Researcher: How does an antibody grip a surface where greasy side chains lie among glutamates, polar groups and exposed backbone? That is the problem posed by this HigA family addiction module antidote protein from Snodgrassella.

Target: MNMHNPCHAGEILKEYLENTSISTAAKHLGVTRTALSRIVNGKTGISADMAVKLSILLNTSPQFWLNLQVNYDLWKASQKSHADVVPLNTALSI

Starting antibody Fv: VH: QVQLVQSGAEVKKPGSSVKVSCKASGGGFLIYLFSWVRQAPGQGLEYLGYIIHAFGETNYNEKFKGRVTITADKSTSTAYMELSSLRSEDTAVYYCARDFLFNLHGPFILDVWGQGTMVTVSS VL: DVVMTQSPLSLPVTLGQPASISCRSSQSLLDSNGNSNLNWFQQRPGQSPRRLIYKASYRVSGVPDRFSGSGSGTDFTLKISRVEAEDVGVYYCMQNFKSPWTFGQGTKLEIK

Modeller: All structures and binding changes here are computed, not measured at the bench. Numbering runs sequentially along each chain. Initially, the backbone of heavy F29, L30 and I31 hydrogen-bonds to target E15, while heavy A54 and G56 pair with the backbone of target C7 and H4. Heavy L101 rests against target F64, and heavy K74 forms a salt bridge with target E11.

Researcher: What does heavy F55N, in CDR-H2, do?

Modeller: It is predicted to destabilize the complex. Phenylalanine lies against target L68, and the smaller, polar asparagine probably sacrifices that hydrophobic contact, though this candidate cannot be placed reliably.

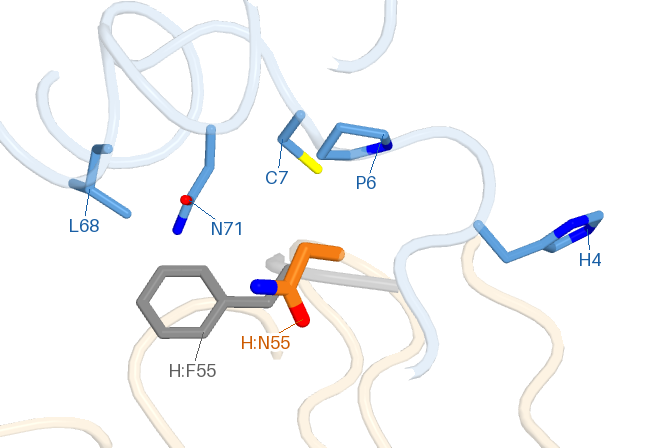
Heavy F55N, with the old side chain gray, the new one orange, and target H4, P6, C7, L68 and N71 blue. Each close-up shows one of several predicted models, with close polar atoms joined by dashes; the text goes by what most predictions agree on, which may be fewer bonds.

Researcher: And heavy G28E with F29M, in CDR-H1?

Modeller: The pair is predicted to destabilize the complex. Originally, heavy G28 grazes target E15 and heavy F29 bonds to it through backbone. Added negative charge might repel that glutamate, but the new arrangement is uncertain and neither change is isolated.

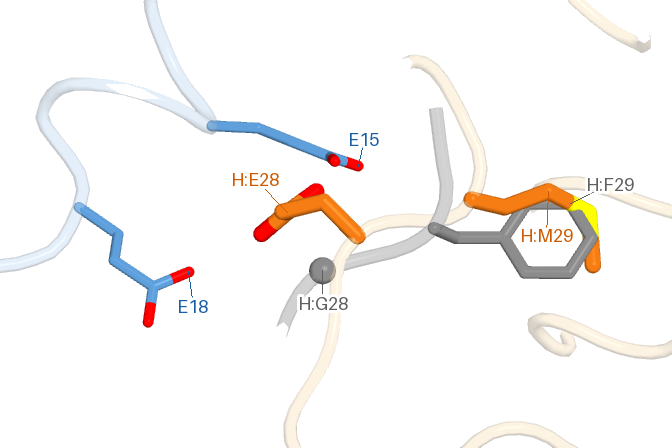
Heavy G28E and F29M, overlaid on the earlier pose, with target E15 and E18.

Researcher: What about heavy F29K alone?

Modeller: A less stable complex is predicted, with no dependable geometry. Lysine could make the same backbone bond to target E15, so perhaps the phenylalanine ring helps shape the loop.

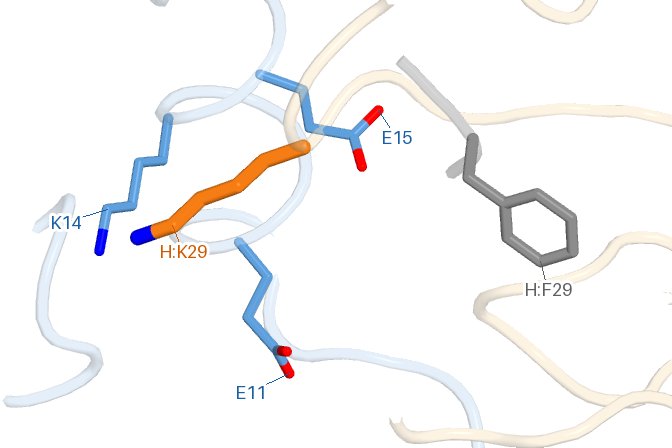
Heavy F29K, overlaid on the earlier pose, with target E11, K14 and E15.

Researcher: How do heavy F34Y in CDR-H1 and F102D in CDR-H3 fare?

Modeller: They are predicted to stabilize the complex greatly, and both enter the best design so far. Aspartate keeps phenylalanine's contacts with target T60 and F64, adding hydrogen bonds to the side chain and backbone of target S61. A carboxylate suits those donors and plausibly explains the gain. Heavy position 34 has no persistent target contact either way, but may contribute indirectly.

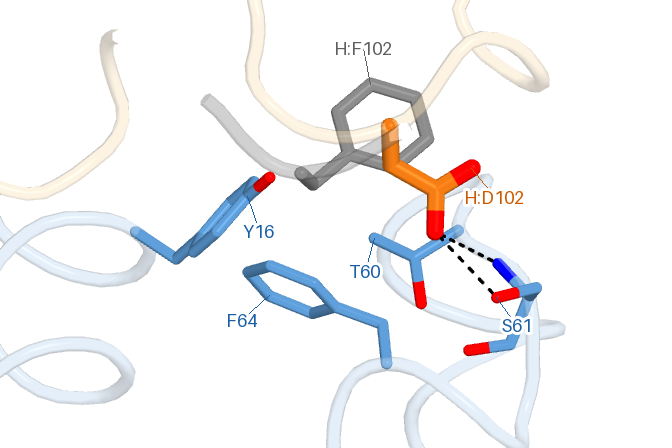
Heavy F102D with target Y16, T60, S61 and F64.

Researcher: What follows from heavy P107G and F108R, in CDR-H3?

Modeller: This candidate is predicted to destabilize the complex. Neither position consistently touches the target before or after, and a new contact between heavy T58 and target H4 doesn't explain the loss. Trading proline for glycine may loosen the loop.

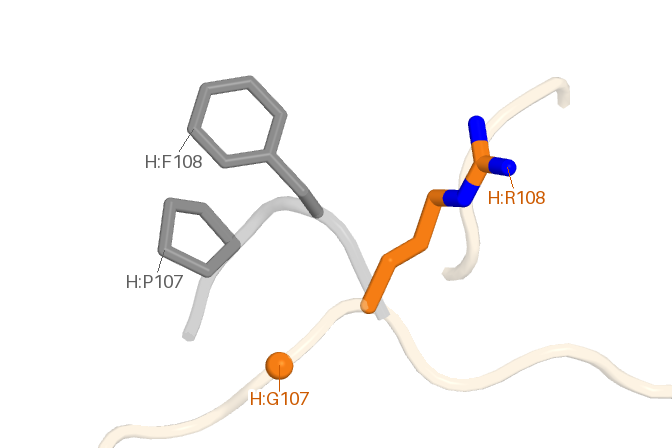
Heavy P107G and F108R, with no target residue close enough to draw.

Researcher: And heavy I52A, in CDR-H2?

Modeller: A large stabilization is predicted, so it joins the best design so far. Neither side chain holds a target contact, but heavy E57 gains a hydrogen bond to target N71. Removing bulk may let the loop settle more snugly.

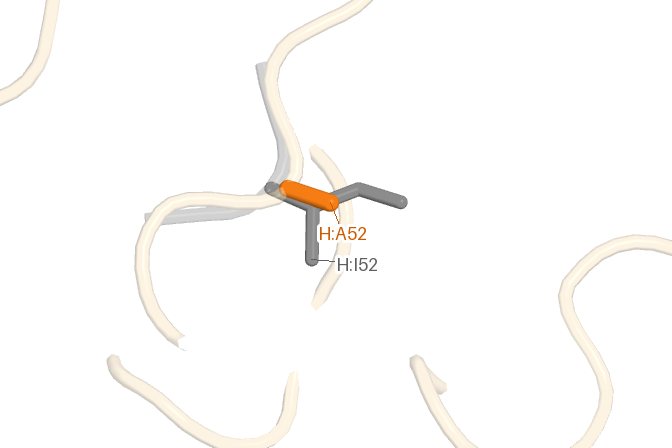
Heavy I52A, with no target residue in drawing range.

Researcher: What does light F97L do in CDR-L3?

Modeller: Predicted stability stays about level, so it isn't kept. Neither residue steadily engages the target. Elsewhere, heavy F55 gains packing against target N71 and heavy H105 hydrogen-bonds to target N59, without evident benefit.

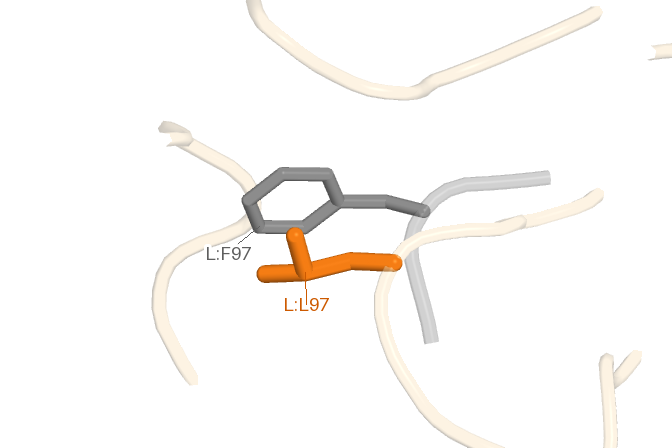
Light F97L, with no target residue near enough to show.

Researcher: How about heavy L30K, in CDR-H1?

Modeller: It is predicted to destabilize the complex sharply. Leucine nestles among target C7, E11, I12 and E15. Lysine makes a salt bridge with E11 but abandons C7 and I12, and heavy positions 30 and 31 lose their backbone bonds to E15. Charge pairing apparently cannot replace that hydrophobic fit.

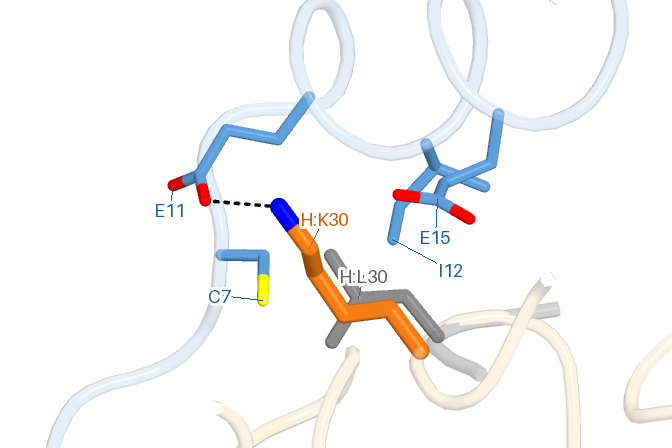
Heavy L30K with target C7, E11, I12 and E15.

Researcher: And heavy F55W?

Modeller: Strong destabilization is predicted. In the best design so far, phenylalanine sits against target F64, N67 and L68, its backbone bonded to N71. Tryptophan only skims target M3, P6 and N71, and heavy E57 loses its hydrogen bond. The double ring seems too big for the space.

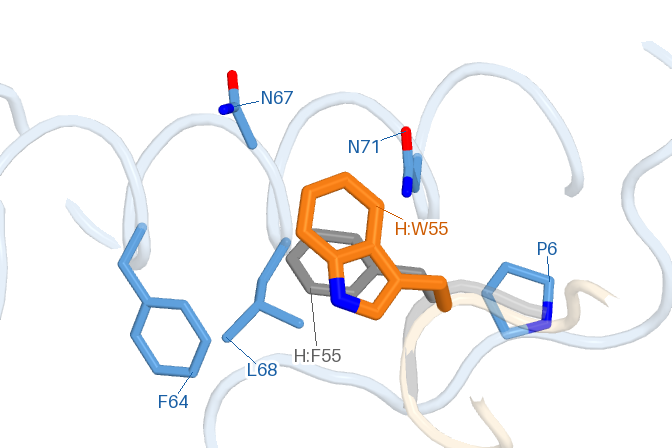
Heavy F55W with target P6, F64, N67, L68 and N71.

Researcher: What about heavy F55Y with E57N?

Modeller: Together they are predicted to destabilize the complex. Tyrosine preserves phenylalanine's contacts, while asparagine exchanges glutamate's bond to target N71 for glancing contacts with N2, M3 and N71. Either that lost bond or tyrosine's added hydroxyl could be responsible.

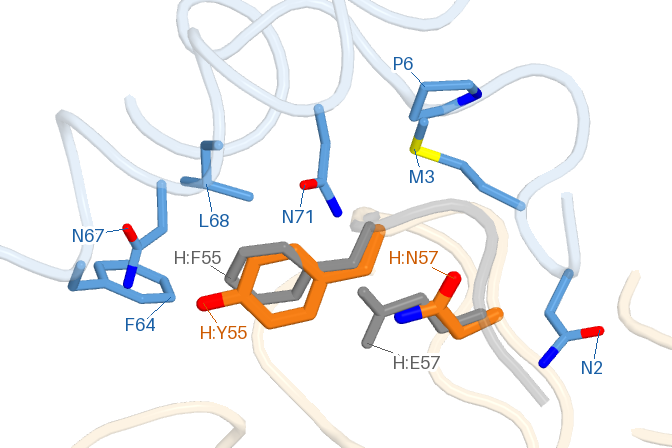
Heavy F55Y and E57N with target N2, M3, F64, N67, L68 and N71.

Researcher: And heavy F55S with N59V, in the same loop?

Modeller: The predicted complex is much less stable. Serine retains the backbone bond to target N71 but none of the ring's packing, and heavy E57 loses its bond. Valine just reaches target M1, where asparagine had no lasting contact. The missing ring is the likelier cause, though the changes aren't separated.

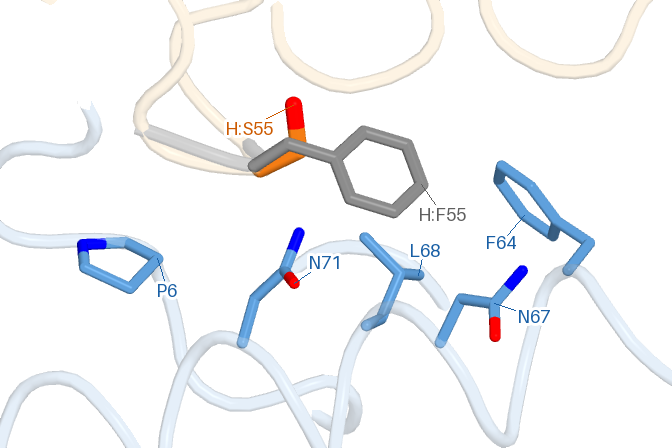
Heavy F55S with target P6, F64, N67, L68 and N71.

Researcher: What does neighbouring heavy T58A do?

Modeller: It leaves predicted stability essentially unchanged and isn't adopted. Threonine only brushes target M1 and N2, so alanine seems to give up little by losing them.

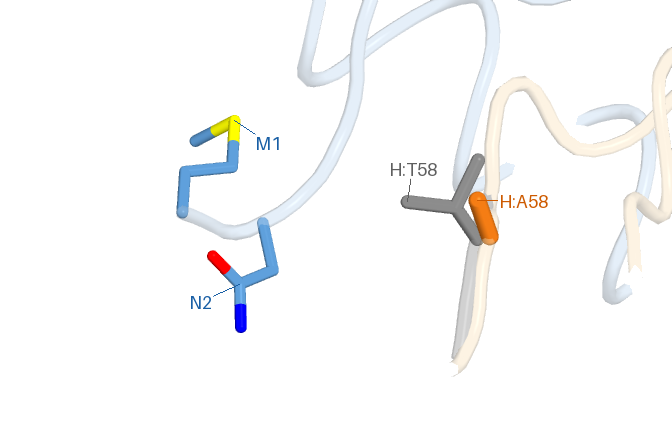
Heavy T58A with target M1 and N2.

Researcher: How about heavy H53Y in CDR-H2 with light S36N in CDR-L1?

Modeller: They are predicted neither to stabilize nor to destabilize the complex appreciably, and aren't retained. Tyrosine leans on target C7, whereas histidine grazes P6 and C7. Light position 36 makes no regular target contact in either form.

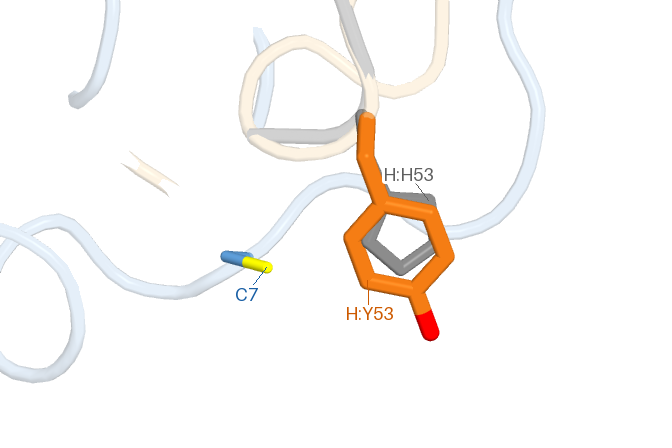
Heavy H53Y with target C7.

Researcher: And heavy G27L, in CDR-H1, with heavy E57V?

Modeller: Predicted stability is much the same, so the best design so far stands. Leucine skims target E18, as glycine does, and also N19. Valine replaces the bond to target N71 with packing against M1, suggesting that bond is dispensable or can be compensated.

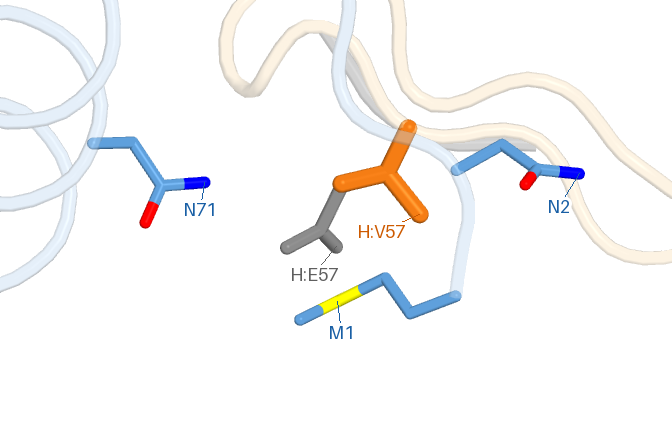
Heavy E57V with target M1, N2 and N71.

Researcher: What happens with heavy G56F, in CDR-H2?

Modeller: This change is predicted to destabilize the complex severely. The ring contacts target H4, N5 and P6, but glycine's backbone bond to H4 disappears, as does heavy E57's bond to target N71. A bulky side chain probably keeps the backbones apart.

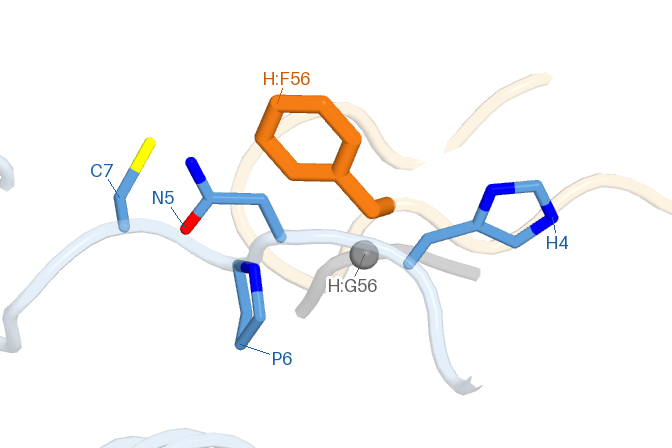
Heavy G56F with target H4, N5, P6 and C7.

Researcher: And heavy L30H?

Modeller: The prediction is a large destabilization. Histidine hydrogen-bonds to target E11 and still touches I12, but loses leucine's packing against C7 and E15. The backbone bonds from heavy positions 29 to 31 to target E15 all vanish. Like lysine, this polar replacement appears to unseat the loop.

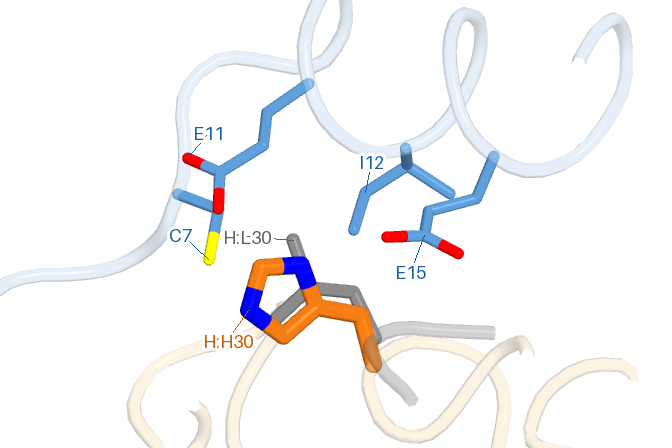
Heavy L30H with target C7, E11, I12 and E15.

Researcher: Which design is best overall?

Modeller: The one carrying heavy F34Y, I52A and F102D. Its interface is modelled confidently, and its complex is predicted to be far more stable than the starting one.

Final design: VH: QVQLVQSGAEVKKPGSSVKVSCKASGGGFLIYLYSWVRQAPGQGLEYLGYIAHAFGETNYNEKFKGRVTITADKSTSTAYMELSSLRSEDTAVYYCARDFLDNLHGPFILDVWGQGTMVTVSS VL: DVVMTQSPLSLPVTLGQPASISCRSSQSLLDSNGNSNLNWFQQRPGQSPRRLIYKASYRVSGVPDRFSGSGSGTDFTLKISRVEAEDVGVYYCMQNFKSPWTFGQGTKLEIK

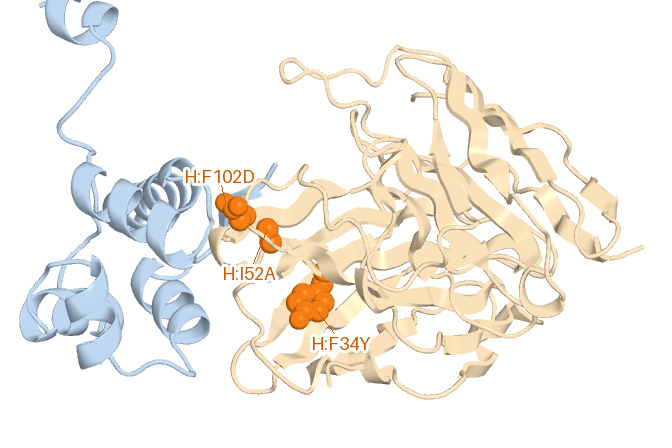
The whole final complex, target pale blue and binder pale orange, with side chains that differ from the start as orange spheres.

Researcher: What does this target want from a binder?

Modeller: The predictions favor well-fitted hydrophobic side chains backed by backbone hydrogen bonds, all from the heavy chain. Keep leucine at heavy 30 against target C7 and I12, with heavy F29 and I31 presenting backbone to target E15. Keep phenylalanine at heavy 55 against target F64, N67 and L68, and glycine at heavy 56 beside target H4. They also favor small alanine at heavy 52 and, alongside heavy Y34, aspartate at heavy 102 facing target S61. Avoid polar or charged residues at heavy 30, much larger or smaller ones at heavy 55, and bulk at heavy 56, even when they offer new contacts.